# Variants of a nanobody against 5-hydroxyisourate hydrolase

The starting design is a nanobody modelled against 5-hydroxyisourate hydrolase, an enzyme of uric acid breakdown. Nothing here is measured: every structure and binding effect is a computational prediction.

Target sequence: MADGYLTTHVLDTAQGCPAAGLRIDLYRIEGESRSHLATMATNDDGRTDAPILPKEAFAVGEYELVFAAGAYLDACDTPPEAPRFLNIIPIRFGISDAEAHYHVPLLLSPFSYSTYRGS

Starting nanobody: EVQLVESGGGLVQPGGSLRLSCAASGFSISNYNRGWFRQAPGQEREFVALINVNDGLADYEDSAKGRFTISRDNAKNTVYLQMNSLKPEDTGVYFCAATNYYDGKESFWKYWGQGTQVTVSS

Predicted complex (target, then binder):
Amino acid sequence: MADGYLTTHVLDTAQGCPAAGLRIDLYRIEGESRSHLATMATNDDGRTDAPILPKEAFAVGEYELVFAAGAYLDACDTPPEAPRFLNIIPIRFGISDAEAHYHVPLLLSPFSYSTYRGS
Amino acid sequence: EVQLVESGGGLVQPGGSLRLSCAASGFSISNYNRGWFRQAPGQEREFVALINVNDGLADYEDSAKGRFTISRDNAKNTVYLQMNSLKPEDTGVYFCAATNYYDGKESFWKYWGQGTQVTVSS
Repeated sequence: MADGYLTTHVLDTAQGCPAAGLRIDLYRIEGESRSHLATMATNDDGRTDAPILPKEAFAVGEYELVFAAGAYLDACDTPPEAPRFLNIIPIRFGISDAEAHYHVPLLLSPFSYSTYRGS
Repeated sequence: EVQLVESGGGLVQPGGSLRLSCAASGFSISNYNRGWFRQAPGQEREFVALINVNDGLADYEDSAKGRFTISRDNAKNTVYLQMNSLKPEDTGVYFCAATNYYDGKESFWKYWGQGTQVTVSS
């Protein structure tokens, strides 16, 4: 039985604050297929209100988080661009330990982003 | 806070049709998959239908396929369940629900309406 779960967090590094209201989608990747598992938006702390992949569905495999950065930046006072440099940010990663908590955050600015495996 | 309000239930004869509505309000409601469950007297709630927030694809439980259609009006934040060819076994309280997860398993559904009664009898 899997005991792990997946969480995420979005920080707006240009403004120095959590990125609230940013849509995040999670997919399971199996070969060429891509199965949608969840949609959430970040809360006022830049986090999701529940694990984006909960223990009940947690499994070893390949996944992709998809962040709607452009829509978030459009809602801010960010100077407009058409198209935006960073609009949709996909992050593909693997889960190899069914008992572990995985945390995959996004550090976002209009021209740069970072991710890492946190805790 | 998410609020879900069902309407459109009632008494209908076998073979008839009903259209249920579920109006939603609350912070970030547009990020939720929406669905319908039903509960017959003395039974547990069972999954009926869901609609995916991203692509609008729908899934149905087996007995609903071909008879029921779930749809969504994004501007009104409302989902509908068109129920055709109703049978007495469709009788029950129908609940709309919302979840961040794309799964029909009841334990994944976080927000629930109060329910609307559907009765199919002669």

Residues are numbered sequentially along each chain, not by an antibody scheme. The nanobody's binding loops, CDR1 to CDR3, lie across target strands and the loops beside them. In CDR1, the Ser30 backbone hydrogen-bonds to target Arg23, and Asn31 rests on target Thr39. In CDR2, Asn52 and Asn54 engage target His36, while Val53 also meets target Thr39. In CDR3, Asn100 and Tyr102 pair backbone to backbone with target Thr39 and Leu37, respectively. Tyr101 lies against target Ala38, Met40 and Pro54, and Phe108 against target Pro54 and Glu56. This is the first working design, and any variant that outranks the working design replaces it.

1. The first variant combines p.Val53Glu and p.Tyr102Leu. Val53 rests on target Thr39, and Tyr102 lies against its backbone partner, target Leu37. This variant is predicted to lose affinity and is set aside. No reliable bound arrangement emerges. Placing a charge at a nonpolar contact or removing an aromatic ring could each be costly, but their effects cannot be separated.

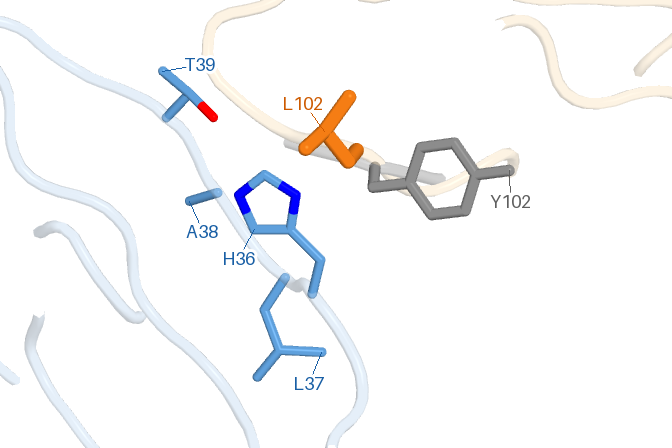
Binder p.Tyr102Leu, with the old side chain gray, the new one orange, and target His36, Leu37, Ala38 and Thr39 blue. Here and below, any dashes link polar atoms that lie close in one sampled model; some don't hold up in repeat predictions, and the text doesn't count them.

2. The CDR2 mutation p.Asn54Val replaces an amide that hydrogen-bonds to target Arg23, Asp25 and His36 and leans on that histidine. In this mutant, predicted target binding is enhanced, and it becomes the working design. Val54 gives up the hydrogen bonds but stays against target His36, where binder Asn52 now packs too. Polar groups must shed water to pair up, so those bonds may have been worth less than a compact nonpolar contact.

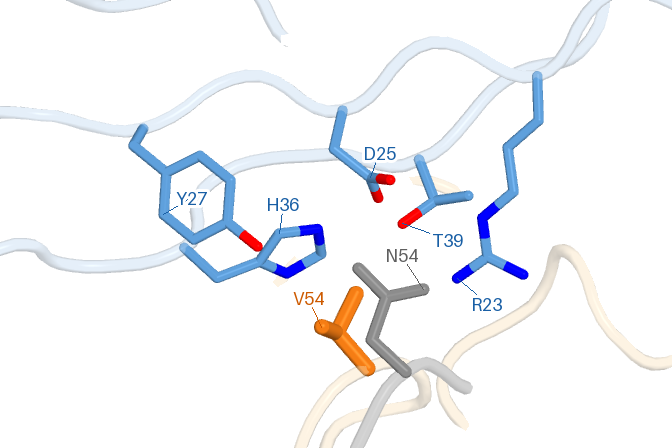
Binder p.Asn54Val with target Arg23, Asp25, Tyr27, His36 and Thr39.

3. With p.Val54Tyr, a large aromatic side chain replaces the valine lying against target His36. Our calculations indicate that this strongly disfavors complex formation, so Val54 stays. The variant cannot be placed on the target with confidence, leaving no contacts to inspect. The bulky ring plausibly suits this site less well than valine does.

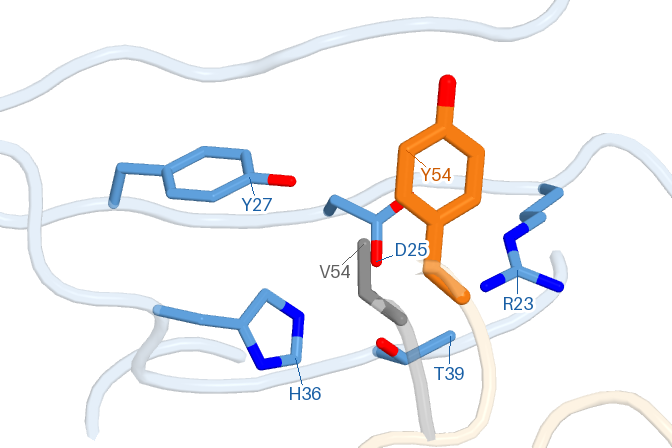
Binder p.Val54Tyr with target Arg23, Asp25, Tyr27, His36 and Thr39.

4. The mutation p.Val54Gly removes the same side chain from beside target His36 altogether. Should it be made, recognition of the target is expected to deteriorate sharply, and valine is again retained. The modelling settles on no dependable pose. Glycine offers little packing surface and makes loops more flexible, either of which might explain the loss.

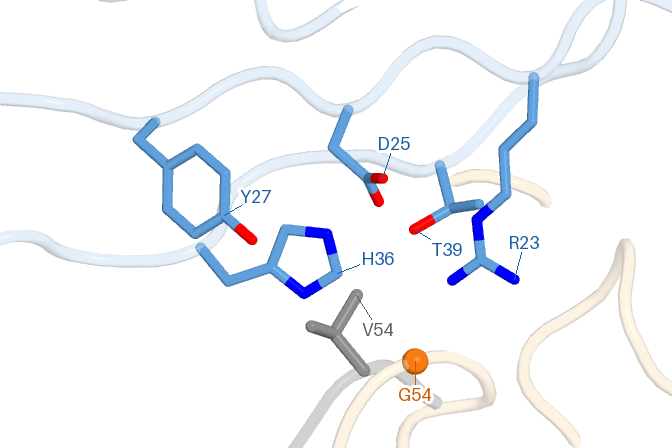
Binder p.Val54Gly with target Arg23, Asp25, Tyr27, His36 and Thr39.

5. Next, p.Asn31Asp in CDR1 accompanies p.Trp109Phe in CDR3. Asn31 rests on target Thr39, whereas Trp109 has no consistent target contact. Of the working design and this variant, the better predicted binder is the variant, so both mutations carry forward. Asp31 only grazes target Arg23 and Thr39, and Phe109 finds no lasting partner. A negative charge near the arginine may help, but neither mutation can be credited alone.

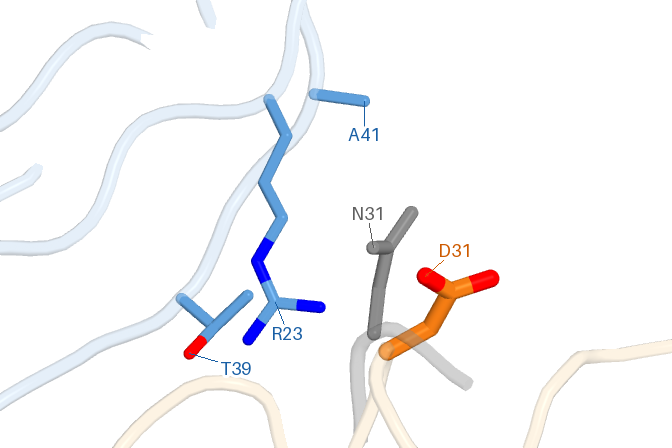
Binder p.Asn31Asp with target Arg23, Thr39 and Ala41.

6. The mutations p.Leu57Ser in CDR2 and p.Glu106Leu in CDR3 alter residues that make no sustained contact with the target. Compared with the working design, the binder carrying them shows a gain in computed affinity, and both are kept. Neither new residue engages the target steadily, although binder Val53 recovers its packing against target Thr39, which had lapsed. The effect may be indirect; contacts at the mutated sites do not explain it.

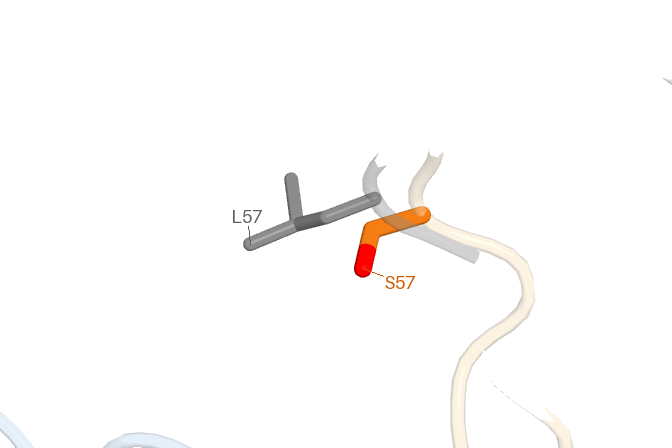
Binder p.Leu57Ser, with no target residue near enough to draw.

7. This variant pairs p.Val54Tyr with p.Tyr101Asp. Val54 touches target His36, while Tyr101 in CDR3 lies against target Ala38, Met40 and Pro54 and hydrogen-bonds to the backbone of target Pro51. The variant loses a great deal of predicted affinity and is dropped. It yields no trustworthy pose. Aspartate seems a poor match for that nonpolar patch, but p.Val54Tyr is very damaging even alone.

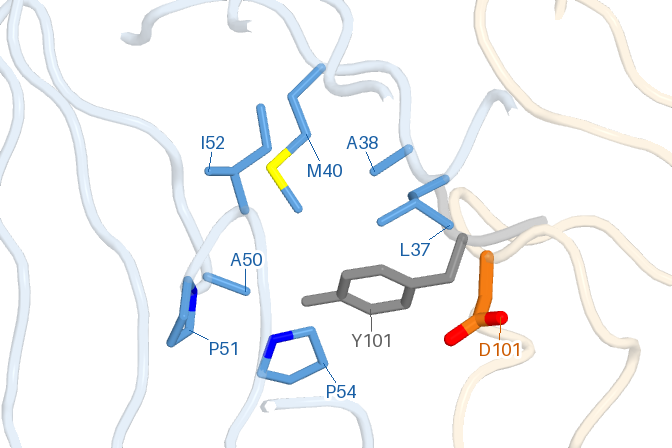
Binder p.Tyr101Asp laid onto the earlier design's pose, with target residues including Ala38, Met40, Pro51 and Pro54.

8. In CDR2, p.Asn52Ser and p.Val54Asp change two residues that press against target His36, with Asn52 also hydrogen-bonding to it. Modelled binding of this mutant is greatly diminished, and the working design stands. Ser52 loses steady contact. Asp54 forms a salt bridge with target Arg23 and a hydrogen bond to target His36, but sits near the like charge of target Asp25. Binder Val53 leaves target Thr39, while binder Tyr102 adds packing with target His36, Ala38 and Thr39. Repulsion and the lost CDR2 contacts probably outweigh the additions.

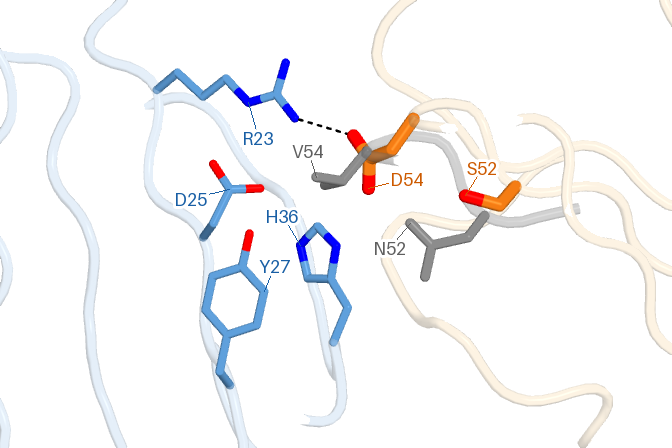
Binder p.Val54Asp and p.Asn52Ser with target Arg23, Asp25, Tyr27 and His36.

9. Here p.Asn33Ser joins p.Val54Tyr. Asn33 in CDR1 just brushes target His36 and Thr39, and Val54 rests on that histidine. The calculations indicate that the pair disfavors complex formation, so neither is adopted. Ser33 has no regular partner, while Tyr54 hydrogen-bonds to target Tyr27 and lies against it and target His36. Tyrosine can therefore be accommodated, though perhaps at a price, since binder Val53 loses its hold on target Thr39.

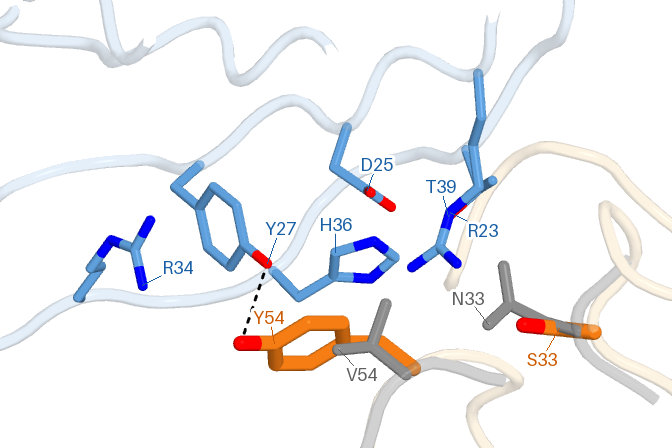
Binder p.Val54Tyr and p.Asn33Ser with target residues including Tyr27, His36 and Thr39.

10. The single mutation p.Asn33Phe puts an aromatic ring where asparagine skims target His36 and Thr39. If it is made, recognition is predicted to deteriorate, so Asn33 remains. Phe33 lies against target Thr39, Met40 and Ala41, but the nanobody sits differently. The ring may gain its contacts by displacing a more favorable arrangement.

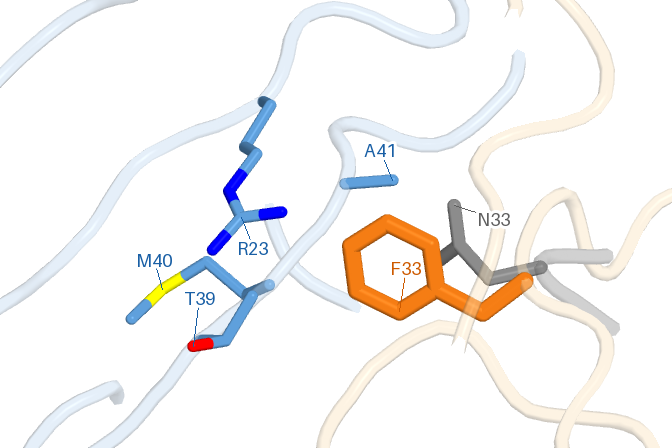
Binder p.Asn33Phe, with the old binder laid onto the new pose, beside target Arg23, Thr39, Met40 and Ala41.

11. This variant carries p.Asp31Ala and p.Asn100Gln. Asp31 lightly touches target Arg23 and Thr39. Asn100 in CDR3 pairs backbones with target Thr39, makes a further hydrogen bond to that backbone, and rests on target Met40. Of the two designs, the better predicted binder is the working design, which stays. Ala31 merely brushes target Thr39, and Gln100 keeps the pairing and packing but lacks the extra bond. Losing either that bond or the charge near target Arg23 could be responsible.

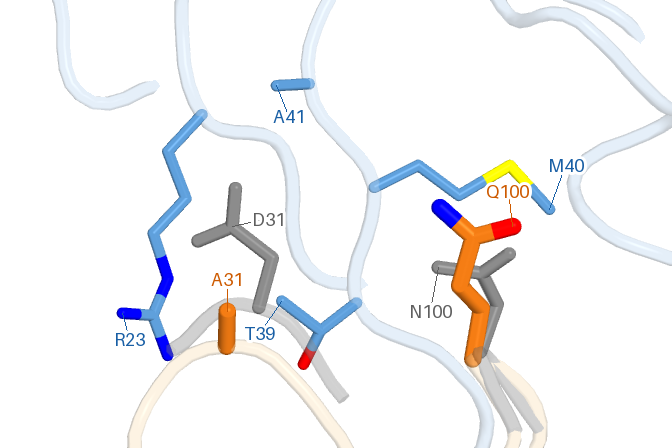
Binder p.Asn100Gln and p.Asp31Ala with target Arg23, Thr39, Met40 and Ala41.

12. Now p.Arg34Met comes with p.Asn100Trp. Binder Arg34 in CDR1 has no persistent target contact, while Asn100 holds target Thr39 and Met40 as just described. Relative to the working design, this binder shows a gain in predicted affinity, and both mutations carry forward. Trp100 preserves the backbone pairing and spreads across target Met40, Asp49 and Ala50, while binder Tyr101 gives up target Met40. The broad indole ring may more than repay the lost asparagine hydrogen bond. Met34 makes no steady contact, but could contribute indirectly.

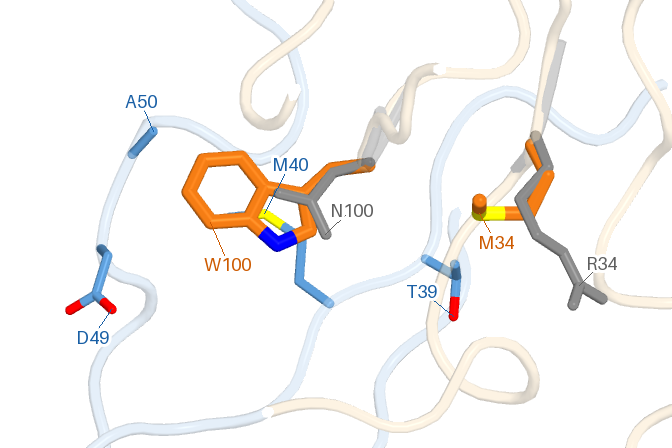
Binder p.Asn100Trp and p.Arg34Met with target Thr39, Met40, Asp49 and Ala50.

13. The mutations p.Asp31Thr and p.Tyr102Gln come together. In the present working design, Asp31 forms a salt bridge with target Arg23, and Tyr102 still pairs with and leans on target Leu37. The variant suffers a large loss of computed affinity and is discarded. Gln102 keeps both interactions, but Thr31 only skims target Arg23 and Thr39, and binder Ser30 loses its bond to the arginine. Releasing that arginine is a likely cause, although the missing ring may also matter.

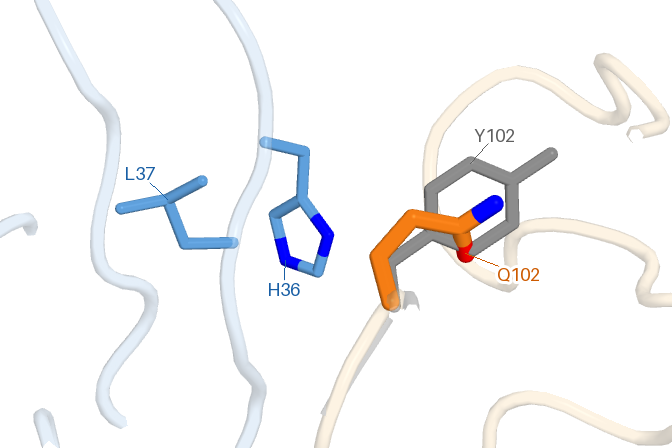
Binder p.Tyr102Gln with target His36 and Leu37.

14. In this variant p.Asp31Ser accompanies p.Tyr101Asp. Asp31 pairs with the positive charge of target Arg23, and Tyr101 contacts target Ala38 and Pro54 while bonding to the target Pro51 backbone. The mutant's predicted binding is severely diminished, leaving the working design unchanged. No convincing complex is obtained. Removing both a salt bridge and an aromatic contact probably weakens separate parts of the interface, in unknown proportions.

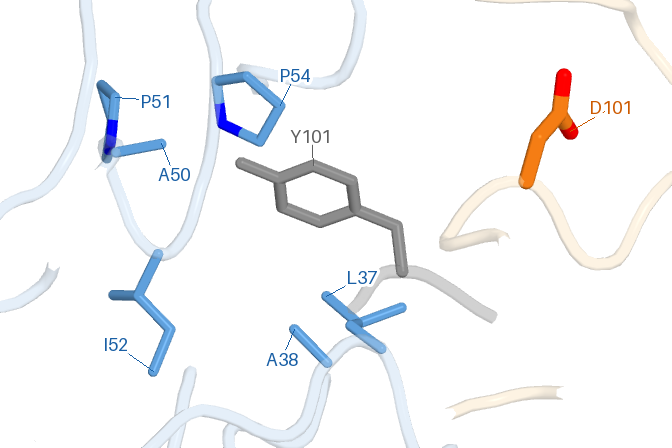
Binder p.Tyr101Asp laid onto the earlier design's pose, with target residues including Ala38, Pro51 and Pro54.

15. The CDR2 mutation p.Val53Gln substitutes a longer, polar side chain for the valine on target Thr39. Our calculations indicate that it heavily disfavors complex formation, so Val53 is kept. Gln53 still lies against target Thr39 and hydrogen-bonds to it and to target Arg23, while binder Lys105 gains a bond to the target Glu56 backbone. However, binder Ser30 and Asp31 both lose their links to target Arg23. Glutamine appears to compete with CDR1 for the arginine, trading away more valuable interactions.

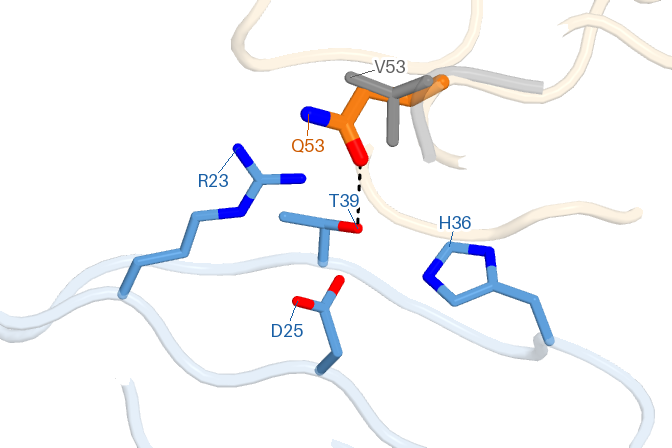
Binder p.Val53Gln with target Arg23, Asp25, His36 and Thr39.

The best design overall is variant 12, which ranks far above the start and has a confidently predicted interface. It carries p.Asn31Asp, p.Arg34Met, p.Asn54Val, p.Leu57Ser, p.Asn100Trp, p.Glu106Leu and p.Trp109Phe.

Final nanobody: EVQLVESGGGLVQPGGSLRLSCAASGFSISDYNMGWFRQAPGQEREFVALINVVDGSADYEDSAKGRFTISRDNAKNTVYLQMNSLKPEDTGVYFCAATWYYDGKLSFFKYWGQGTQVTVSS

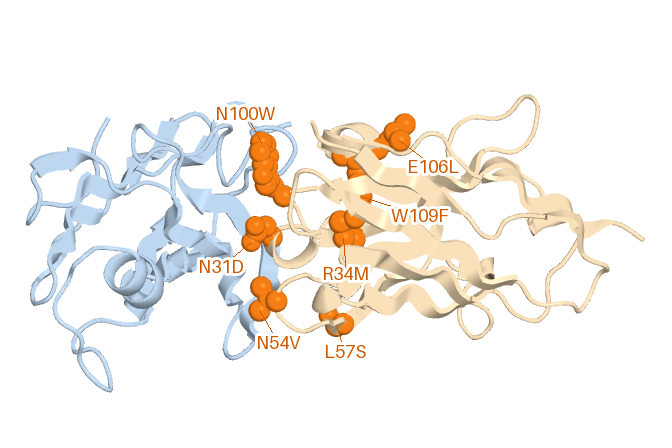
The whole final complex, with the target pale blue, the binder pale orange, and side chains that differ from the start as orange spheres.

Against this target, the predictions favor a CDR3 that pairs its backbone with target Thr39 and Leu37 through positions 100 and 102, and covers the nearby surface with aromatic rings. Trp100 spans target Met40, Asp49 and Ala50, Tyr101 meets target Ala38, Pro51 and Pro54, Tyr102 rests on target Leu37, and Phe108 lies against target Pro54 and Glu56. In CDR2 they favor compact nonpolar side chains, Val53 on target Thr39 and Val54 on target His36, with Asn52 hydrogen-bonding to the histidine. In CDR1 they favor an acidic residue at position 31, holding target Arg23 together with the Ser30 backbone. The valine preferences rest on single mutations, while the others come from paired mutations or modelled contacts alone.

The predictions argue against glycine or tyrosine at binder position 54, glutamine at 53 and phenylalanine at 33, and less certainly against acidic residues at 53, 54 and 101. Across the series, they tend to favor added contacts when the pose and the existing hold on target Arg23, His36 and Thr39 survive.